# A minibinder for aryl-sulfate sulfotransferase, round by round

Target, aryl-sulfate sulfotransferase from Bifidobacterium: MQLEQTVVADSGEDLGDGLYAILGNDSDEQDFMFYYDTHGVLRGEIPVLYYRSHRLLFDDDGLMWFSASTHHMAAMNRLGKLEKIYDPGSDYILHHDYAMDANGDIVLLATEMGRDDNAVQDQVIKLSTSTGSVTRLADFGELFAGYKASTTHAGTDVPYSPYVSSAQELDNGQILIDSGMKGLFGQYNEYGDLLAQFKMTLNSAYIYRVYKYNFSGFYFD

Starting binder: MEKKKKVRLPGGEIFPFTSFFLIILRLMIKLAKRRGLGSPENQKKIAKYVIKKSAEYAALQAR

Computed backbone of the complex, before any changes:
Amino acid sequence: MQLEQTVVADSGEDLGDGLYAILGNDSDEQDFMFYYDTHGVLRGEIPVLYYRSHRLLFDDDGLMWFSASTHHMAAMNRLGKLEKIYDPGSDYILHHDYAMDANGDIVLLATEMGRDDNAVQDQVIKLSTSTGSVTRLADFGELFAGYKASTTHAGTDVPYSPYVSSAQELDNGQILIDSGMKGLFGQYNEYGDLLAQFKMTLNSAYIYRVYKYNFSGFYFD
Amino acid sequence: MEKKKKVRLPGGEIFPFTSFFLIILRLMIKLAKRRGLGSPENQKKIAKYVIKKSAEYAALQAR
């Protein structure tokens, strides 16, 4: 498998600090996270334990947290060792996004599958990064009367979209946009002008998500 | 005591949120949009739901 990034457009403007993290290529055999700089140079390659990830989070203890499957949140140290792997419970399918709160716990989107009433329901949950325990924060069925989640297209008129993309507002006010189906991502100013664009040449169909991280306190000082 | 941030919703209403409540709100809106429930009216319902549960969330944050 050969992955190559080419610079498609470059305005010459300062793109700010950080590396582009490509959070998987949706490979059937072995997926990887890739780090590229703003000049299209590969700076890092990390094999993903199970499949692609949704986002990187950094705690105060020098660990990088990421979803490692539909059931696992993992924490990796600077040397690439997995220090923690939590399964929030076999009843939860993790998807779309999550964030770290001020206490270092993770708030996640999930679908609860094994409910006592056999219902399938979208939720927001909190995962304790110290214990692995899960707390329900929100339930879409409580908010939207008659709502039921679907793990397939059954039971909804809106089909599940296979389209993968991401958008990130950066610390310098610029915007990073990923068009995963085309292997393209670009950085834009606050007015929507393209500053730089990159293309991944992929053996698989697409890139999953691209976010930019400066990695301060993890890989760099 | 965590500072509250004022957030402008679609439709112009403003709510004061802590960072924990903002995380919950943003994630719920993101999921709602992906499920076809992302209308301004539904985003307002989500915000009111988060506010209504605020005492429960504060207790969970403190644990």
């Amino acid at each position: 498998m050969q992955l190559e990034q080419t610079v498609v457009a470059d305005s010459g403007e300062d793109l700010g600090d950080g590396l582009y993290a490509i959070l998987g290529n949706d490979s059937d055999e072995q997926d990887f996270m890739f780090y590229y700089d703003t000049h299209g140079v590969l700076r890092g390659e990390i094999p993903v334990l199970y499949y692609r990830s949704h986002r990187l989070l950094f705690d105060d203890d020098g660990l990088m947290w990421f979803s490692a499957s539909t059931h696992h949140m993992a924490a990796m140290n600077r040397l690439g060792k997995l220090e923690k792997i939590y399964d929030p419970g076999s009843d939860y399918i993790l998807h779309h996004d999550y964030a770290m709160d001020a206490n270092g716990d993770i708030v996640l989107l999930a679908t609860e599958m094994g409910r006592d009433d056999n219902a399938v329901q979208d939720q927001v949950i909190k995962l304790s990064t110290s214990t692995g325990s899960v707390t329900r924060l929100a339930d879409f069925g409580e908010l939207f009367a008659g709502y039921k989640a679907s793990t397939t297209h059954a039971g909804t008129d809106v089909p599940y979209s296979p389209y993968v993309s991401s958008a990130q507002e950066l610390d310098n006010g610029q915007i990073l946009i990923d068009s995963g189906m085309k292997g393209l991502f670009g950085q834009y100013n606050e007015y929507g002008d393209l500053l730089a664009q990159f293309k991944m040449t992929l053996n698989s169909a697409y890139i999953y998500r691209v976010y930019k991280y400066n990695f301060s306190g993890f890989y760099f000082d | 005591m965590e500072k509250k941030k004022k957030v402008r919703l679609p439709g112009g209403e403003i709510f004061p949120f802590t960072s924990f409540f903002l995380i919950i709100l943003r994630l719920m809106i993101k999921l709602a949009k992906r499920r076809g429930l992302g209308s301004p009216e539904n985003q307002k319902k989500i915000a009111k739901y988060v506010i209504k549960k605020s005492a429960e969330y504060a207790a969970l944050q403190a644990r």

Nothing here was measured: the structures are computer models, and every outcome is a prediction of binding based on how the model judges the interface.

1. Q: Round 1 edits the starting binder at N42, on helix 2. N42Q keeps the same amide group but sets it on a side chain one carbon longer. What happens to predicted binding? A: It is greatly reduced, and the starting binder remains the current lead. N42 rests against the target's F144. With Q42 the model finds no placement it trusts, so there are no new contacts to read. One inference is that this spot beside F144 has little room for a longer side chain.

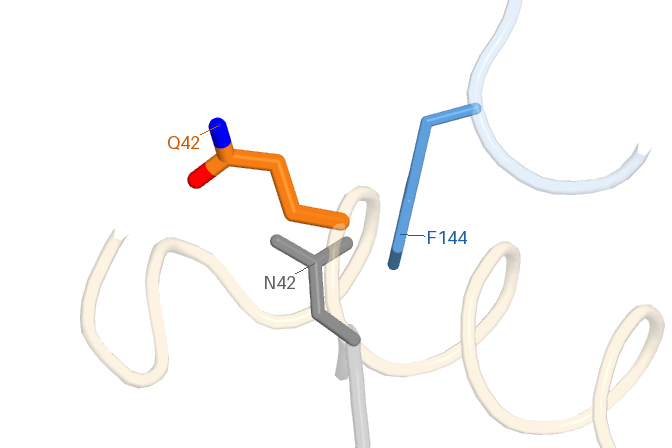
Close-up of N42Q, laid onto the earlier design's pose, with the target's F144; the old side chain is gray, the new one orange and the target's residue blue. In every panel, a dashed line is a polar contact in that particular model; a bond that most other predictions lack is treated as absent in the text.

2. Q: Round 2 turns to helix 1 with L27V, trading one greasy side chain for a shorter one. Does the modelled interaction hold? A: No, it gets much weaker, and the current lead is kept. L27 touches four target residues: D97, Y98, V107 and L109. The model gives no reliable position for V27. Valine is still hydrophobic, so the likelier problem is lost reach: a smaller side chain probably fills less of the space between these residues.

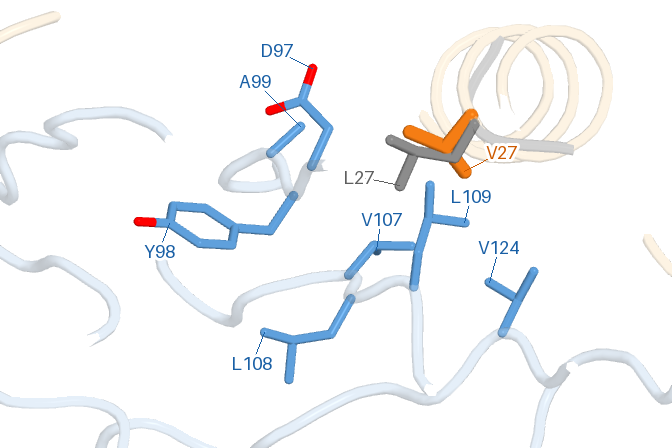
Close-up of L27V with the target's D97, Y98, A99, V107, L108, L109 and V124.

3. Q: Round 3 makes the edit Y49R on helix 2, replacing an aromatic ring and its hydroxyl with a long, positively charged chain. Is predicted affinity higher or lower? A: Much lower, so the edit is dropped. Y49 does several jobs in the current lead. It lies against the target's A138 and L143, and its side chain hydrogen-bonds to E142 and to the backbone of D139. R49 yields no dependable pose. A positive charge might have been expected to suit E142, but it probably cannot make up for the lost ring.

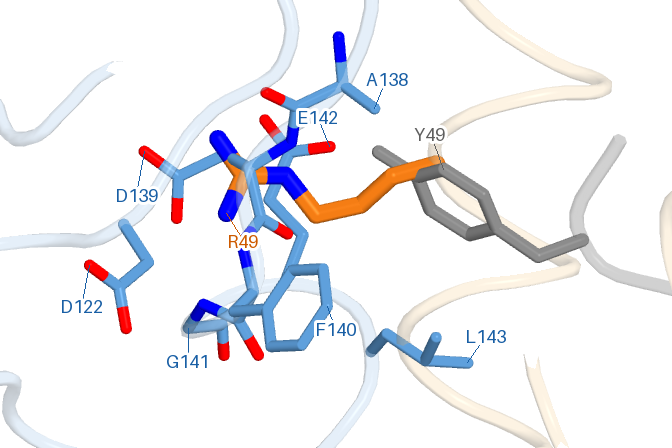
Close-up of Y49R, laid onto the earlier design's pose, with the target's D122, A138, D139, F140, G141, E142 and L143.

4. Q: In round 4 the edit is A32Y, on helix 1, where a very small side chain becomes a large aromatic one. How does the design fare? A: Predicted binding drops sharply, and the current lead stands. A32 makes a single contact, with the target's F140. A tyrosine could in principle stack on that ring, yet the model cannot settle on a pose for it. Crowding is a reasonable inference, since tyrosine needs far more room than alanine.

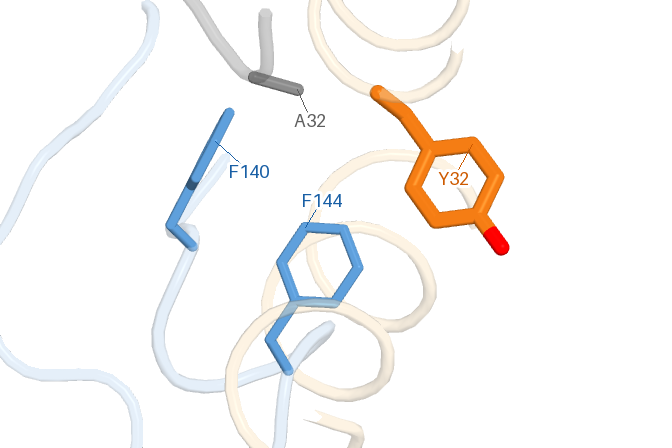
Close-up of A32Y, laid onto the earlier design's pose, with the target's F140 and F144.

5. Q: Round 5 applies L31Q on helix 1, exchanging a greasy side chain for a polar one of similar length. Does that help or hurt? A: Predicted binding is improved, and the starting binder with L31Q becomes the current lead. L31 touches the target's L109, D122 and F140. Q31 keeps all three, reaches H95 as well, and adds a hydrogen bond to D122. The gain probably reflects that polar partner, which leucine cannot satisfy. Small shifts appear nearby too: L27 now meets V124, R35 meets A149, and A32 loses F140.

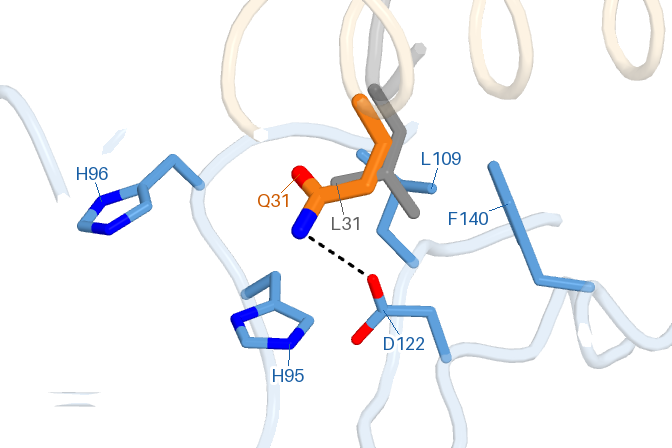
Close-up of L31Q with the target's H95, H96, L109, D122 and F140.

6. Q: Round 6 tests A55P, which puts a proline into helix 2. What becomes of the modelled interaction? A: It gets weaker, and the lead carrying L31Q is kept. Neither A55 nor P55 has a steady contact with the target, so any effect must be indirect. Proline fits poorly inside a helix, which may explain a change close by: the binder's K53 gives up its salt bridge with the target's E142 and hydrogen-bonds to the backbone of L137 instead. The binder's E2 also picks up a contact with A102.

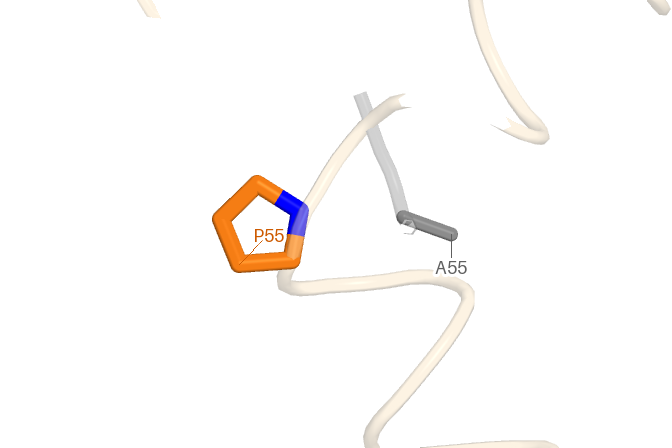
Close-up of A55P, with no target residue close enough to be drawn.

7. Q: Round 7 trims a side chain on helix 1 with M28A. Can the design spare the bulk? A: Apparently not, as predicted affinity is far lower and the edit is not carried forward. M28 covers the target's A138 and F140. Once it is cut back to alanine, the model no longer offers a pose worth reading. The simplest inference is that alanine is too small to fill the space methionine occupies against these two residues.

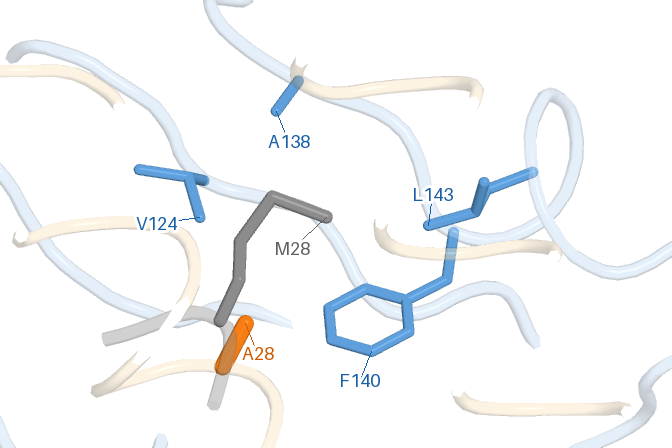
Close-up of M28A, laid onto the earlier design's pose, with the target's V124, A138, F140 and L143.

8. Q: Round 8 makes the edit K53F on helix 2, so a positive charge gives way to an aromatic ring. Which way does predicted binding go? A: It falls a long way, and the current lead stays. K53 forms a salt bridge with the target's E142. F53 leans on L137 instead, leaving E142 without its charged partner, which is the likely cost. Other contacts move as well: F20 loses L137, R35 loses A149 and Y49 loses its hydrogen bond to the backbone of D139, while Y57 gains one to K126.

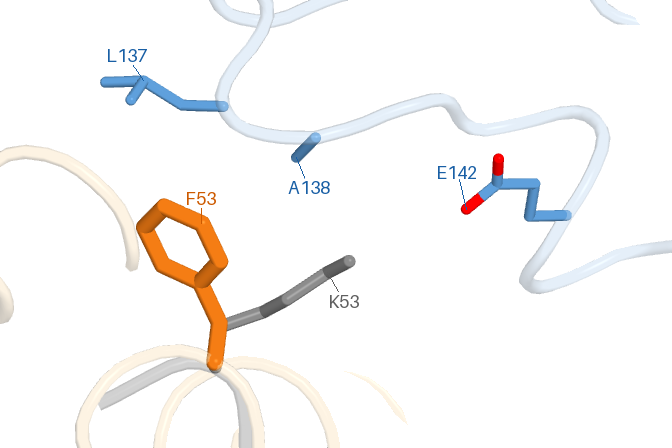
Close-up of K53F with the target's L137, A138 and E142.

9. Q: Round 9 moves to the loop after helix 1 with L37M, swapping one hydrophobic side chain for another that is more flexible. Is there a difference? A: Hardly any: predicted binding is unchanged, and L37 is retained. Leucine sits against the target's F144 and Y147. Methionine holds both and adds V120, but R35 loses its contact and hydrogen bond with Y147. Both side chains are hydrophobic and similar in size, which may be why the model sees little between them.

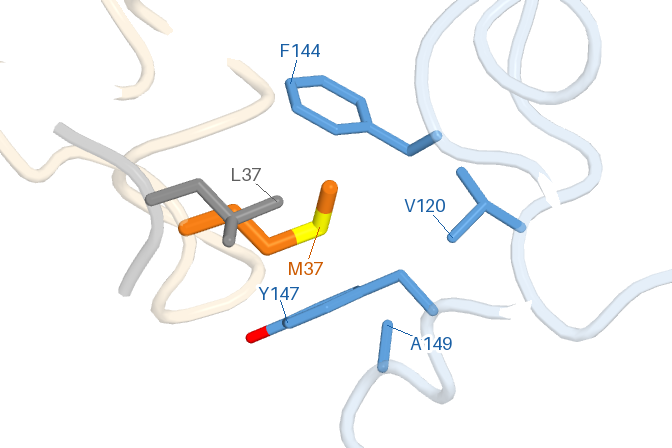
Close-up of L37M with the target's V120, F144, Y147 and A149.

10. Q: Round 10 edits R35, on helix 1, to phenylalanine. R35F removes a positive charge and adds a ring. What follows? A: The modelled interaction becomes much weaker, and R35 stays. In the current lead, R35 has a salt bridge with the target's D122, hydrogen bonds to Y147 and to the backbone of S150, and contacts with Y147 and A149. F35 has no pose that can be relied on. Phenylalanine has no charge to pair with D122, which probably accounts for much of the loss.

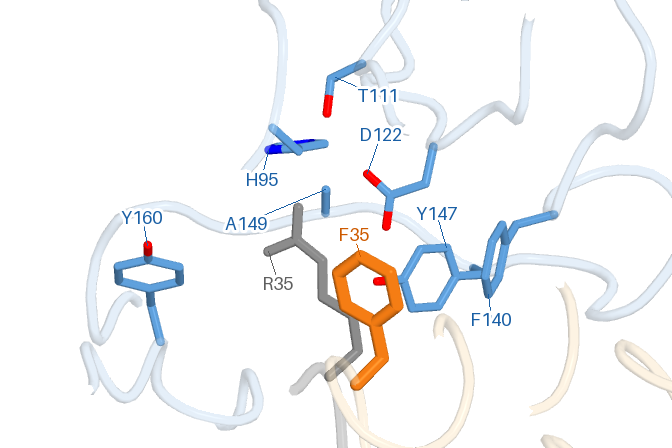
Close-up of R35F, laid onto the earlier design's pose, with the target's H95, T111, D122, F140, Y147, A149 and Y160.

11. Q: Round 11 returns to the loop with L37K, placing a positive charge where a greasy side chain was. Does predicted binding survive the change? A: It is severely reduced, so L37 remains in the lead. The leucine's neighbors are the target's F144 and Y147, both aromatic. No believable placement emerges for K37. A charged side chain is costly to bury against greasy surface, and that is a plausible reason, given that the uncharged L37M made no difference.

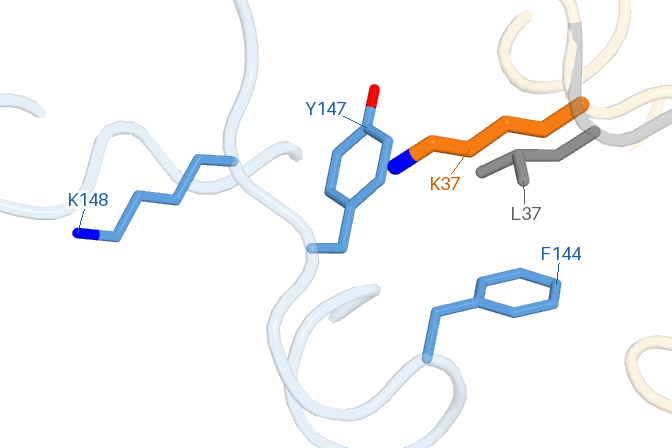
Close-up of L37K, laid onto the earlier design's pose, with the target's F144, Y147 and K148.

12. Q: Round 12 strips position 35 bare with R35G. How much does the side chain matter? A: A great deal, it seems: predicted affinity is far lower and the edit is rejected. Glycine has no side chain, so it cannot supply the salt bridge with the target's D122 or the side-chain contacts with Y147 and A149. The model finds no secure pose for the variant. Glycine also loosens helices, and the contacts alone cannot separate that effect from the missing charge.

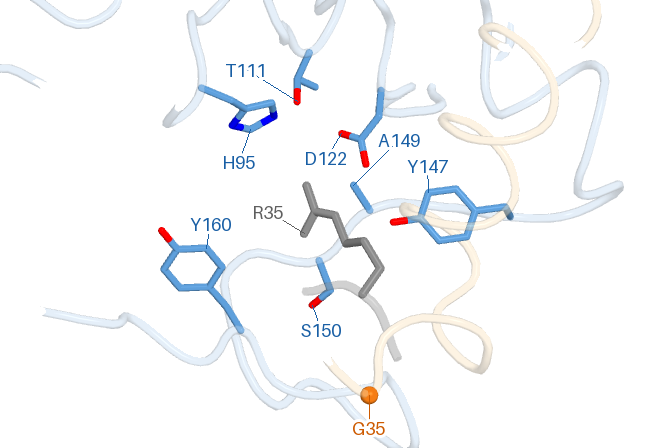
Close-up of R35G, laid onto the earlier design's pose, with the target's H95, T111, D122, Y147, A149, S150 and Y160.

13. Q: Round 13 revisits position 31, now a glutamine, with Q31F. What does a large aromatic ring do there? A: Predicted binding is greatly reduced, and Q31 is kept. F31 still touches the same target residues, H95, L109, D122 and F140, but the hydrogen bond to D122 is gone. R35 also loses its contact and hydrogen bond with Y147. As with the original leucine, a side chain that cannot hydrogen-bond to D122 is predicted to do worse than glutamine, so polarity probably matters here.

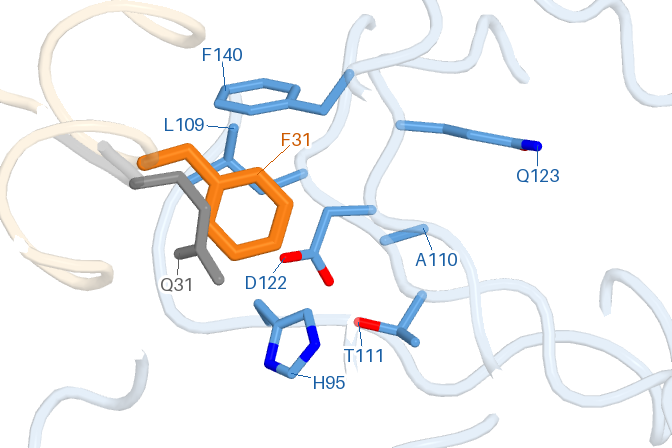
Close-up of Q31F with the target's H95, L109, A110, T111, D122, Q123 and F140.

14. Q: Round 14 edits F21, on helix 1, to glutamate. F21E turns a greasy ring into a negative charge. Is the modelled interaction stronger or weaker? A: It gets stronger, and the current lead now carries both L31Q and F21E. Neither F21 nor E21 has a steady contact with the target, so the contacts do not explain the gain directly. Elsewhere, Y57 gains a hydrogen bond to K126 and touches K126 and T135, while R35 loses its hydrogen bond to Y147 and its contact with A149. Perhaps a charged side chain simply suits a position off the interface better than a greasy one.

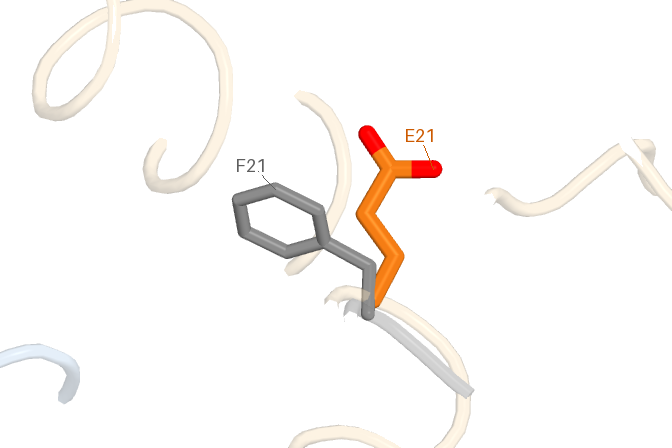
Close-up of F21E, with no target residue close enough to be drawn.

15. Q: Round 15 tries Y49E on helix 2, replacing the tyrosine with a negatively charged side chain. What is the result? A: Predicted affinity is much lower, and Y49 holds its place. In the current lead it rests on the target's A138, E142 and L143 and hydrogen-bonds to E142 and to the backbone of D139. E49 gets no trustworthy pose. Like Y49R, this edit removes the aromatic ring, and here the new charge also matches that of E142, so repulsion may add to the loss.

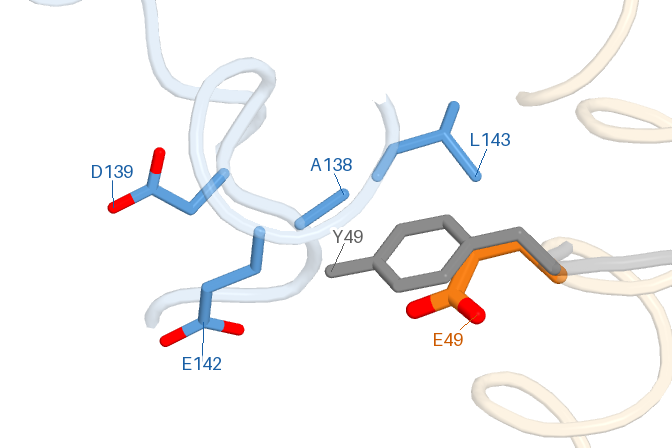
Close-up of Y49E with the target's A138, D139, E142 and L143.

16. Q: Round 16 goes back to helix 2 with N42F, putting an aromatic ring near the target's own F144. Does predicted binding benefit? A: No, it is reduced, though less drastically than with N42Q, and N42 is kept. F42 still meets F144, so the listed contact is the same before and after and does not explain the drop. Both replacements are larger than asparagine, which fits a tight spot, but size alone cannot be the whole story because the bulkier phenylalanine fares less badly.

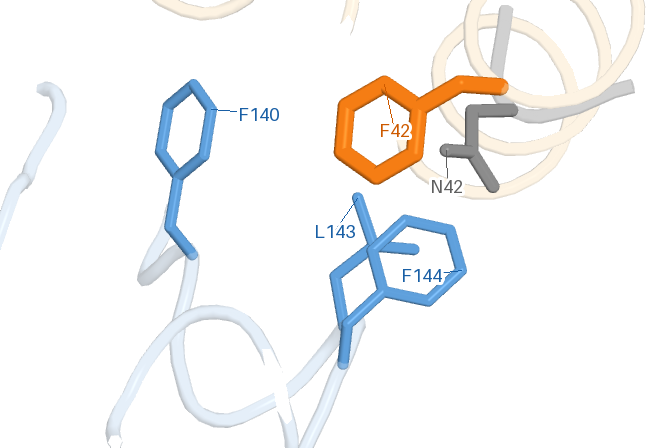
Close-up of N42F with the target's F140, L143 and F144.

17. Q: Round 17 makes the mildest swap yet at position 35. R35K keeps the positive charge and changes the group that carries it. Is charge enough? A: Not according to the model: predicted binding is far weaker, and arginine stays. R35 forms a salt bridge with the target's D122. K35 loses it, bonding instead to Y147 and the backbone of V120. Contacts also vanish between F20 and K126, L27 and Y98, and K30 and D97. The lost pairing with D122 is the likeliest reason, and it fits R35F and R35G as well.

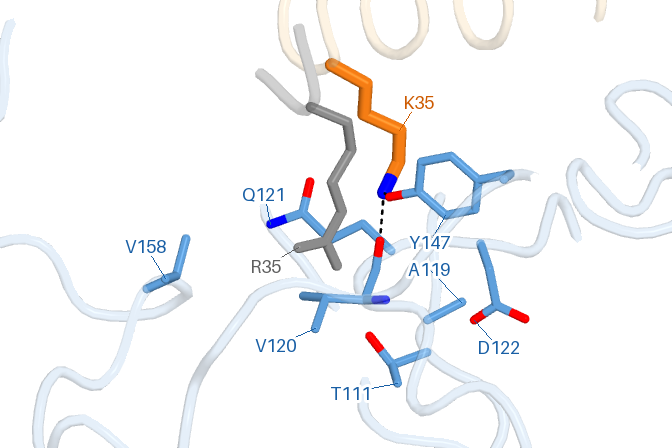
Close-up of R35K with the target's T111, A119, V120, Q121, D122, Y147 and V158.

18. Q: Round 18 makes the edit K53F again, this time on the lead that includes F21E. Does the new background change the answer? A: It does not, as predicted binding is again greatly reduced and K53 remains. F53 once more trades the salt bridge with the target's E142 for a contact with L137. F20 also loses K126, and Y57 loses its contacts with K126 and T135. Losing the charged partner for E142 is the explanation that fits both backgrounds.

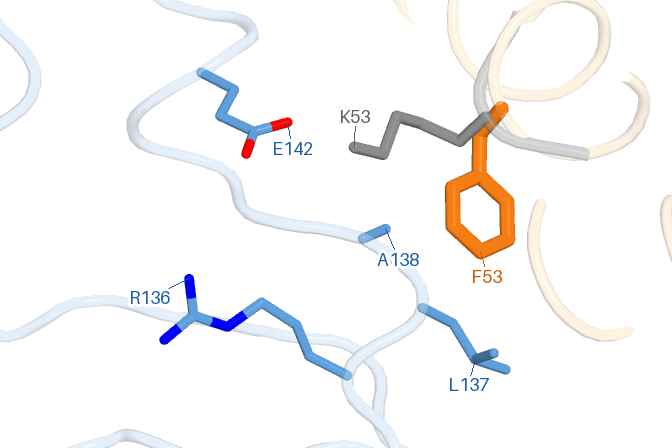
Close-up of K53F with the target's R136, L137, A138 and E142.

The overall best is the lead from round 14, the starting binder with L31Q and F21E. Its predicted binding is far better than that of the start.

Final binder: MEKKKKVRLPGGEIFPFTSFELIILRLMIKQAKRRGLGSPENQKKIAKYVIKKSAEYAALQAR

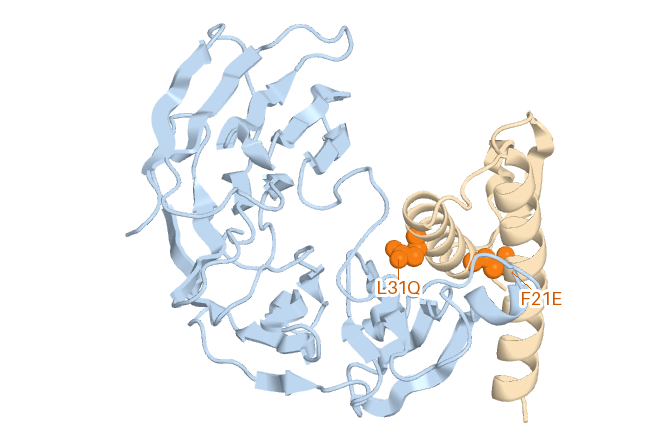
The whole final complex, with the target pale blue, the binder pale orange and the side chains that differ from the start shown as orange spheres.

Q: What does this target want from a binder? A: The predictions favor a greasy stripe along helix 1, with polar groups placed exactly where the target offers partners. L27 and M28 meet hydrophobic target residues such as V107, L109, A138 and F140, and shortening either one is predicted to cost a lot. F20, I23 and I24 extend the stripe but were never varied, so their importance is only presumed. At position 32 a small side chain is favored over a bulky tyrosine.

The target's D122 appears to want two partners: glutamine at position 31, predicted to beat both leucine and phenylalanine, and arginine at position 35, which not even lysine replaces. On helix 2, a positive charge at position 53 suits E142, and an aromatic tyrosine at position 49 is favored over either charge tried. Position 42 prefers asparagine to the larger side chains tested, for reasons only partly clear. In the loop, position 37 should stay hydrophobic beside F144 and Y147, where leucine and methionine look equivalent and lysine does not.

Away from the interface, the predictions favor glutamate over phenylalanine at position 21 and disfavor proline at position 55, though the contacts explain neither directly. The main things to avoid are cutting back the greasy side chains, crowding tight spots, and removing the charged or polar partners of D122 and E142.